Mutating an antibody Fv against a DUF2513 domain-containing protein

The target, a DUF2513 domain-containing protein from Enterobacterales: MKPDYDIIRKLLGVFLESKRTFITIDDIIKGTDSGIIDEDFLFHFLLIVENGLISNKNLTCNSPEDVGLTFGLNGNIIKFQVPVRLTQSGIDFANALNQKPVLEKVKKELAEAPFTFVKAAAAKIFSKILSDKLGID

The starting Fv: VH: EVQLVESGGGLVQPGGSLRLSCAASGFTFSSYFMHWVRQATGKGLEWVSGILNTGYTLYPDSVKGRFTISRENAKNSLYLQMNSLRAGDTAVYYCARRRQGYDIDYNSFDVWGQGTTVTVSS VL: DIQMTQSPSTLSASVGDRVTITCRASQSVDDYLAWYQQKPGKAPKLLIYKADTLESGVPSRFSGSGSGTEFTLTISSLQPDDFATYYCKQSYPGDTFGQGTKVEIK

In silico complex, binder last:
């Protein structure tokens, strides 16, 4: 399975649309098209966790359990309520992907690129847009 | 029959330590999240700690750093190690099982023990 | 931190009365609310979870309603077995109990 940046934008977008500092994994799930923990959710949520884009109220995210996801003995998915926030890098990436030109460029030109490269590239494309808009070099 | 039985309560001086135990029976203990909830005399209920089936632990700020929850799945046992005890920790301590439901389980506690009393007094 | 406030703190009622207990959250907890019953000297017992869903074995005279910030536990016809203290608890997120409502015989 490969990163789908529409899915990533939607998951991170739940935080941007909230008026609260903290939301829960249930809020994130409810913000998806399916409203359930399917393979698309699980893959992309784990990418978000691994790349430090979200954390709990103690500013930690060393495992999915820190943000409300664990696995039972049968390998079944178990969710539980933990306060979850965007990290600074999560905010920056979410804002970048919220720019239609950034998202489209990422999807068309960086679909096969490493995730860490996509994060950096998205930030640069967004910075260029802002610089042009503000007349800053 | 599903049962939880607490033990290890007693009288302890401020600054002292005490270890509570909870023996579980009648269900697959290793599949459930487990919790401690306390109640001071004439007061309400207060969540004290939780532990996932995996051993991952949860604490409110009021006890973090002083209390340690643990479990031994092979012995169907839950523990609470309480250090640096204060008068404000005086309460009945209940062992509680998190209701395991698929998408509708909202951290409700469906099985409780009888409680064990902790008194912190000089 | 979410504060849970119950009203009234104490309620006097007779057998057969309709009893209503209110729980208010300091911010929205959606439907992440449970109700517990506790009799003197006994452990709490789960009555209602998900704001309105009866736990197995709980009499149908108990009902819950509400979402967001305001919740209600109703006993349609109070029975002698229902004289107890009632607690709400939110879990969105964390676990915070209300201070309790004691239902006493009039």
């Amino acid at each position: 399975m490969k990163p789908d940046y529409d899915i990533i934008r939607k998951l991170l977008g739940v935080f941007l649309e909230s008026k609260r500092t903290f939301i829960t994994i249930d809020d994130i799930i409810k913000g998806t098209d399916s409203g359930i923990i399917d393979e698309d959710f699980l893959f992309h949520f784990l990418l978000i966790v691994e790349n430090g884009l979200i954390s709990n109220k103690n500013l930690t995210c060393n495992s999915p359990e820190d943000v409300g996801l664990t696995f039972g003995l049968n390998g079944n998915i178990i969710k539980f309520q933990v306060p979850v926030r965007l990290t600074q890098s999560g905010i920056d990436f979410a804002n970048a992907l919220n720019q239609k030109p950034v998202l489209e460029k990422v999807k068309k030109e960086l679909a096969e690129a490493p995730f860490t490269f996509v994060k950096a590239a998205a930030a640069k494309i967004f910075s260029k847009i802002l610089s042009d808009k503000l007349g800053i070099d | 029959e599903v049962q939880l039985v607490e033990s290890g309560g007693g009288l302890v001086q401020p600054g002292g330590s005490l270890r509570l135990s909870c023996a579980a029976s009648g269900f697959t203990f290793s599949s459930y999240f487990m919790h401690w909830v306390r109640q001071a005399t004439g007061k309400g209920l207060e969540w004290v700690s939780g532990i996932l089936n995996t051993g991952y632990t949860l604490y409110p700020d009021s006890v973090k750093g002083r209390f340690t929850i643990s479990r031994e799945n092979a012995k169907n046992s839950l523990y609470l190690q309480m250090n640096s005890l204060r008068a404000g920790d005086t309460a009945v301590y209940y062992c509680a099982r998190r209701r395991q439901g698929y998408d509708i389980d909202y951290n409700s506690f469906d099985v409780w023990g009888q409680g064990t009393t902790v008194t912190v007094s000089s | 931190d979410i504060q849970m406030t119950q009203s009234p703190s104490t309620l006097s009622a007779s057998v057969g009365d309709r009893v209503t207990i209110t729980c208010r959250a300091s911010q929205s907890v959606d439907d992440y609310l449970a109700w517990y019953q506790q009799k003197p000297g006994k452990a709490p017992k789960l009555l209602i979870y998900k704001a309105d869903t009866l736990e197995s074995g709980v009499p149908s005279r108990f009902s819950g309603s509400g979402s967001g910030t305001e919740f209600t536990l109703t006993i349609s016809s109070l029975q002698p077995d229902d004289f107890a203290t009632y607690y709400c608890k939110q879990s969105y997120p964390g676990d915070t109990f209300g201070q309790g409502t004691k239902v006493e015989i009039k």

Heavy-chain residues carry the prefix H:, light-chain residues L:, and target residues none. Numbering is sequential along each chain and follows no antibody scheme. Every structure and change in binding described here was computed, and none was measured.

In the starting model, the heavy chain covered the target's strand residues T70 and I78, the nearby F80, and the acidic helical pair E65 and D66. The light chain met a second helix at D26, D27 and K30, along with loop residues R20, T24 and Q81 to P83.

1. H:L52G was predicted to be severely damaging. The CDR-H2 leucine had rested against E65, T70 and F80, and with glycine the complex could not be modelled with confidence. Removing the side chain probably left a gap over this partly nonpolar surface.

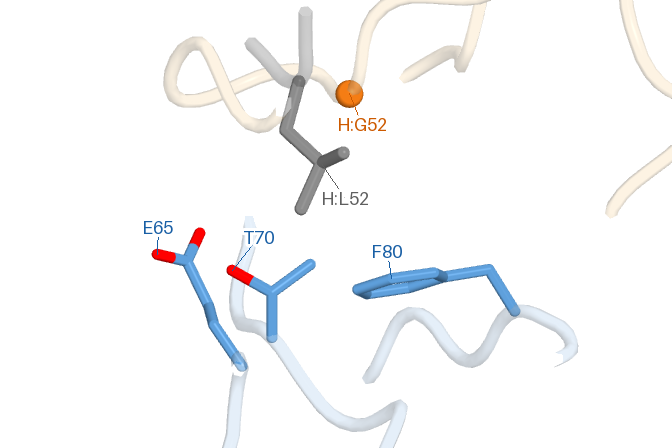
H:L52G beside target E65, T70 and F80, with the old side chain gray, the new one orange and target residues blue, as in all the close-ups. These views use one predicted model apiece and draw its polar contacts as dashes; a bond that most other predictions lack is treated as absent in the text.

2. L:S91D came out behind the starting design in the prediction. This CDR-L3 serine had only grazed Q81, and the aspartate variant had no reliable placement. A carboxylate may be costly so near the interface without a partner, but the contacts did not establish a cause.

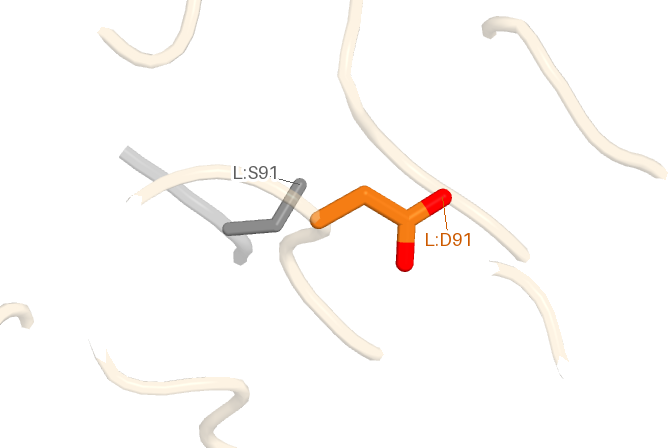
L:S91D, with no target residue near enough to be drawn.

3. H:L52F was predicted to be tolerated, with no clear gain. Phenylalanine kept the packing against T70 and F80 but not E65. Elsewhere, H:T54 lost its hydrogen bond to E65, while H:D105 gained a salt bridge to K79. Set beside glycine, this suggested that position 52 needed hydrophobic bulk more than an exact shape. Leucine stayed.

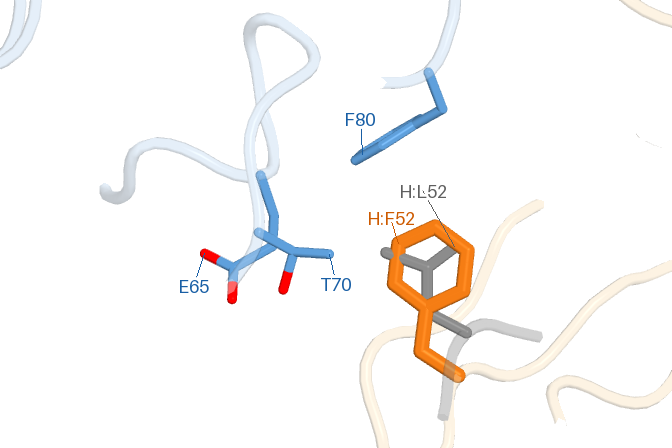
H:L52F with target E65, T70 and F80.

4. With L:Y92I, the Fv was predicted to bind more weakly. The CDR-L3 tyrosine had hydrogen-bonded to R20 and D27 while lying against T24 and D27. The isoleucine model was too uncertain to read, but a short aliphatic side chain could supply neither the ring nor the polar tip that seemed to suit this charged patch.

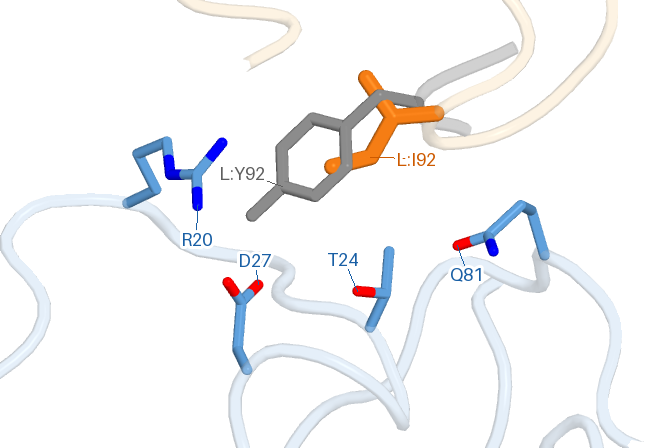
L:Y92I with target R20, T24, D27 and Q81.

5. H:N53I was predicted to weaken binding. The CDR-H2 asparagine had brushed T70, F71, G72, L73 and I78, and no trustworthy arrangement emerged for isoleucine. Branching close to the backbone may have fitted this loop position poorly, even with nonpolar neighbours on offer.

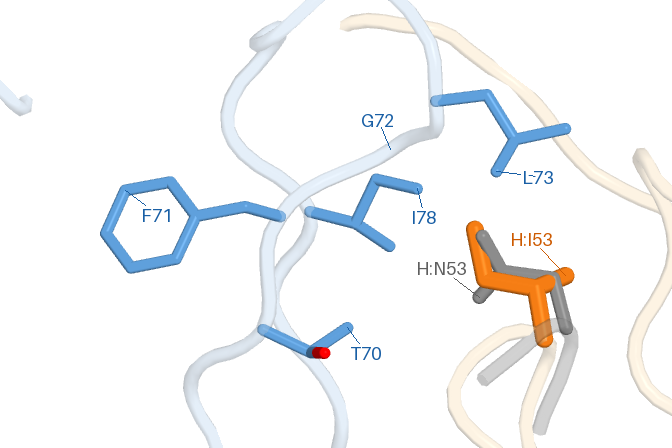
H:N53I with target T70, F71, G72, L73 and I78.

6. H:N53M came out ahead in the prediction and became the running best. Methionine turned the asparagine's glancing contacts into real packing against I78. Since isoleucine had fared differently, hydrophobicity alone was not the explanation. A longer, unbranched side chain could probably reach I78 without crowding the loop.

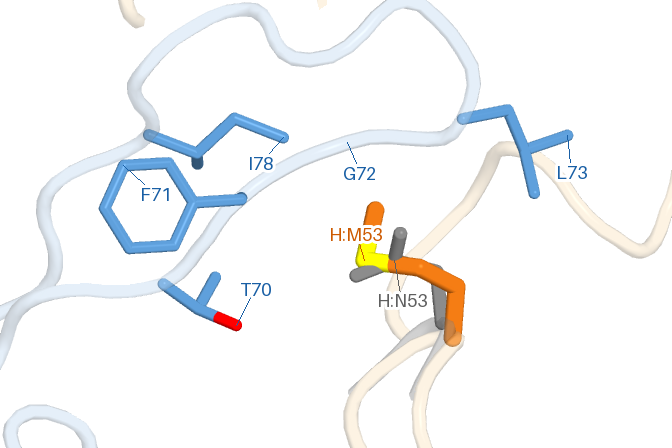
H:N53M with target T70, F71, G72, L73 and I78.

7. L:P93M was predicted to strengthen binding greatly, and it joined H:N53M in the running best. The CDR-L3 proline had touched T24, Q81, V82 and P83. Methionine kept T24 and P83 and exchanged the other two for the hydrophobic F22 and I23, while L:Y92 gained a backbone hydrogen bond to Q81. Longer nonpolar reach and release of the proline's backbone constraint may both have helped.

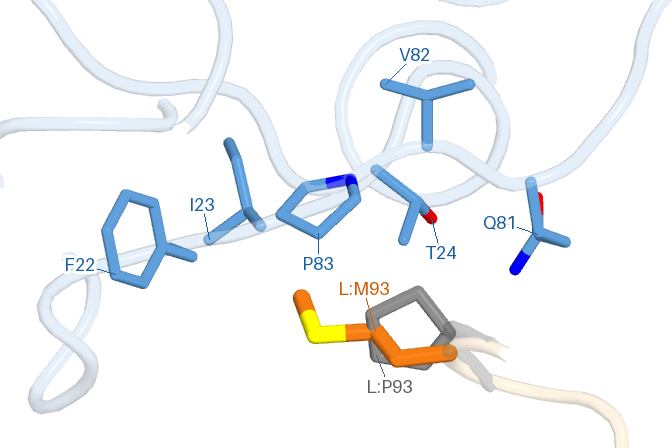
L:P93M with target F22, I23, T24, Q81, V82 and P83.

8. The prediction put H:Y56K behind the running best. The CDR-H2 tyrosine had lain against E65 and D66 and hydrogen-bonded to D66. Lysine kept the E65 contact and formed a salt bridge to D66, but matching the charge apparently did not repay the loss of the ring. Exposed salt bridges often yield little, because water already satisfies both partners.

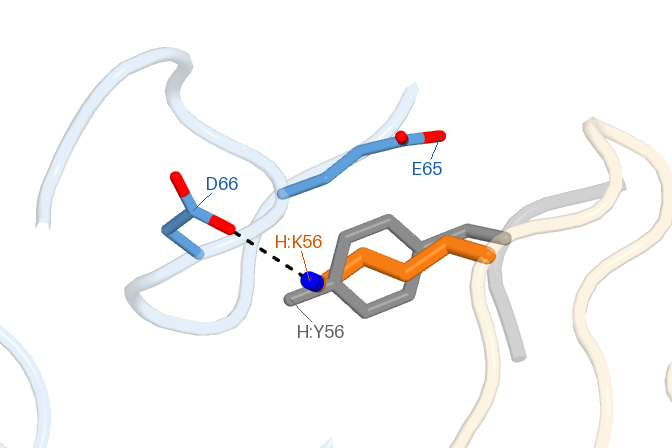
H:Y56K with target E65 and D66.

9. H:R98V and H:Y102E, made together in CDR-H3, were predicted to be highly advantageous, and both entered the running best. The arginine had only skimmed I78 and K79, and neither the tyrosine nor the two new residues touched the target consistently. Elsewhere, H:F33 lost contact with F80 and H:L52 with E65, while L:D30 came near the like-charged D26. These contacts did not explain the gain. A change in loop shape or removal of a positive charge near K79 was conceivable, but neither mutation could be credited alone.

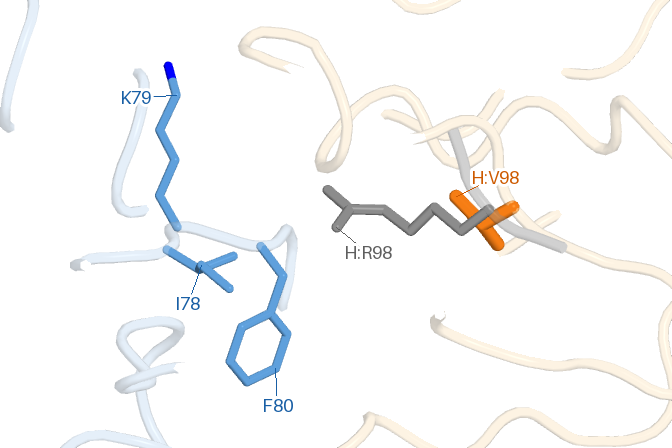
H:R98V with target I78, K79 and F80.

10. The L:Y32N variant was predicted to bind far more weakly. The CDR-L1 tyrosine had packed against D26 and Q81 and hydrogen-bonded to D26, whereas asparagine made only marginal contact with either. The salt bridge from H:D105 to K79, by then present in the running best, also disappeared. Asparagine was polar but probably too short for this site.

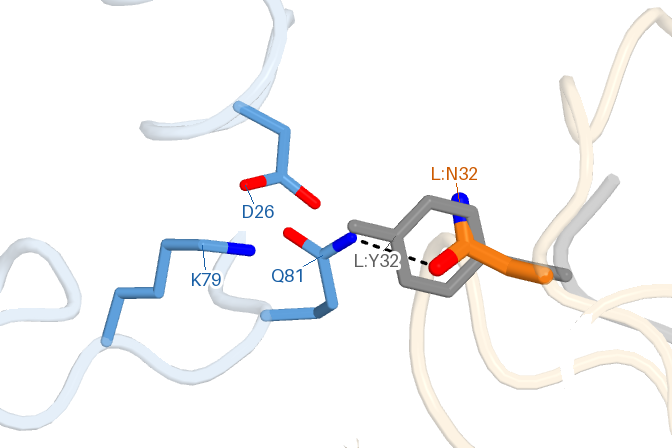
L:Y32N with target D26, K79 and Q81.

11. Combining H:M53G with L:D30Y came out far behind in the prediction. Glycine gave up the packing against I78. In CDR-L1, tyrosine replaced an aspartate close to the like-charged D26 and D27 and hydrogen-bonded to D27, but L:Y92 lost its backbone bond to Q81. Losing the methionine was a plausible cost, given variant 6, although the two effects could not be separated.

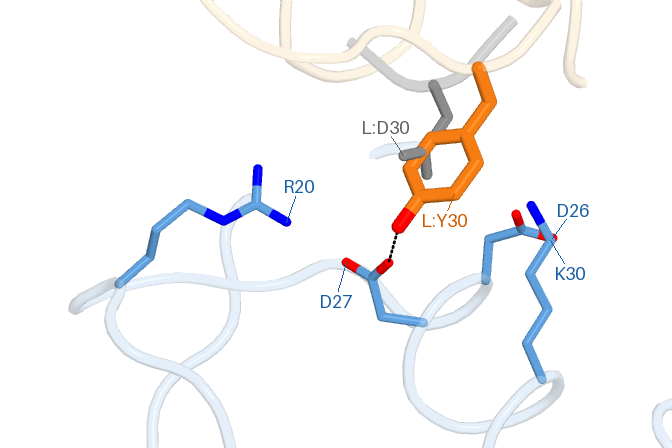
L:D30Y with target R20, D26, D27 and K30.

12. H:Y56I with L:S28T was predicted to be damaging. Isoleucine kept the tyrosine's current contacts with E65 and F80 and added T70, but lost the bond to D66. Threonine in CDR-L1 only grazed R20, where serine had made a backbone hydrogen bond. The H:L52 contact with T70 and the H:T54 bond to E65 went too. Either mutation, or both, could have been responsible.

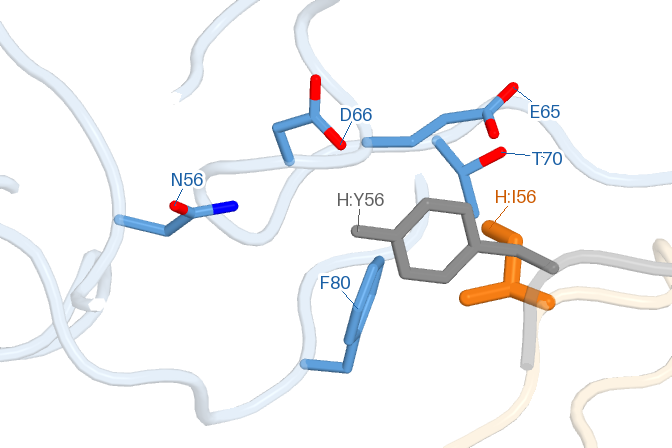
H:Y56I with target N56, E65, D66, T70 and F80.

13. H:Y56F left predicted binding essentially unchanged, and tyrosine was retained. Phenylalanine lay against E65, D66 and F80 without the hydrogen bond to D66. Taken with the lysine variant, this implied that the ring mattered more here than a polar link to the aspartate.

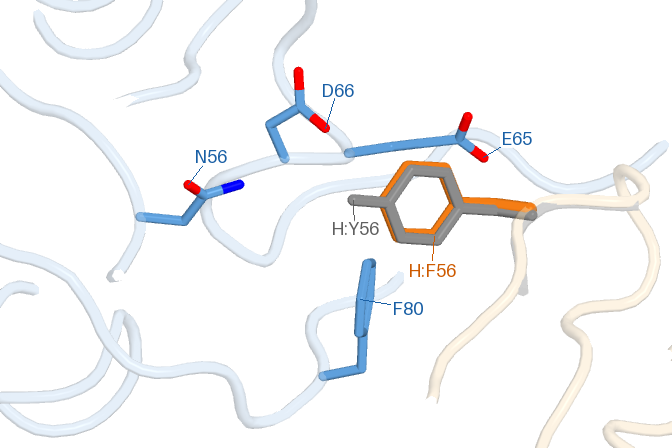
H:Y56F with target N56, E65, D66 and F80.

14. A large predicted weakening of binding followed H:T54H. The CDR-H2 threonine had hydrogen-bonded to E65, while histidine bonded to the backbone of F71 instead. The two bonds were apparently not interchangeable, perhaps because a small hydroxyl suited the carboxylate and the bulkier ring fitted poorly beside the strand.

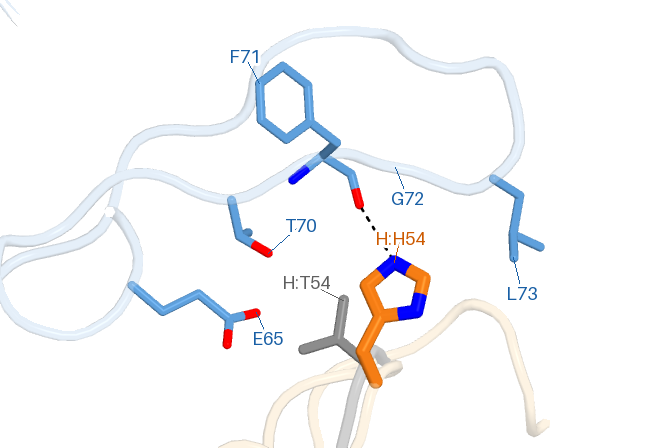
H:T54H with target E65, T70, F71, G72 and L73.

15. L:Y32I was predicted to bind much more weakly than the running best. Like asparagine, isoleucine lost the hydrogen bond to D26 and scarcely reached D26 or Q81. A new contact between H:F33 and I78 did not compensate. With polar and nonpolar replacements both faring badly, the site seemed to need tyrosine's reach, though ring and hydroxyl were never tested separately.

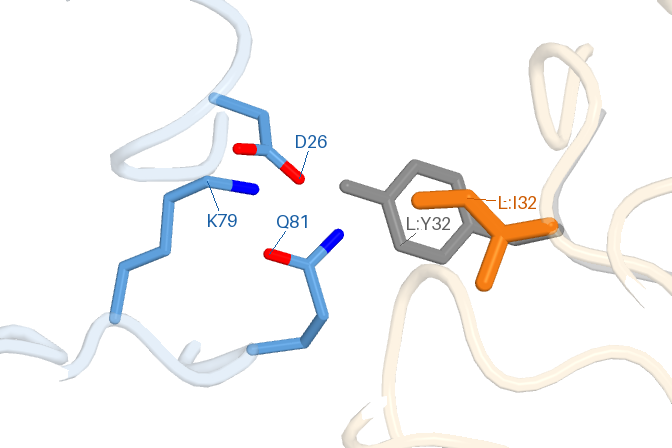
L:Y32I with target D26, K79 and Q81.

The best design overall was variant 9, carrying H:N53M, H:R98V, H:Y102E and L:P93M. It was predicted to bind far more tightly than the starting Fv, and its interface was modelled with confidence.

Its sequence: VH: EVQLVESGGGLVQPGGSLRLSCAASGFTFSSYFMHWVRQATGKGLEWVSGILMTGYTLYPDSVKGRFTISRENAKNSLYLQMNSLRAGDTAVYYCARVRQGEDIDYNSFDVWGQGTTVTVSS VL: DIQMTQSPSTLSASVGDRVTITCRASQSVDDYLAWYQQKPGKAPKLLIYKADTLESGVPSRFSGSGSGTEFTLTISSLQPDDFATYYCKQSYMGDTFGQGTKVEIK

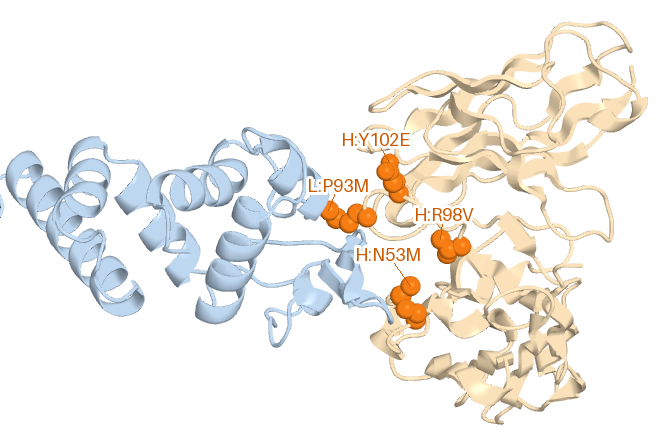
The whole final complex, with the target pale blue, the binder pale orange and the side chains that differ from the start as orange spheres.

Against this target, the predictions favored long, flexible nonpolar side chains at two sites: methionine at H:53 against I78, and at L:93 against F22, I23 and P83. Near F80, they favored leucine or phenylalanine at H:52 and an aromatic ring at H:56. The polar surface was best served by tyrosines at L:32 (D26 and Q81) and L:92 (R20, T24 and D27), and by threonine at H:54 (E65). Valine at H:98 and glutamate at H:102 were favored as a pair, for reasons that remained unclear.

The predictions argued against shortening either light-chain tyrosine, and against glycine at H:52, isoleucine at H:53, histidine at H:54, lysine at H:56 and aspartate at L:91. Even on this acidic surface, a new salt bridge or hydrogen bond did not by itself make a better design.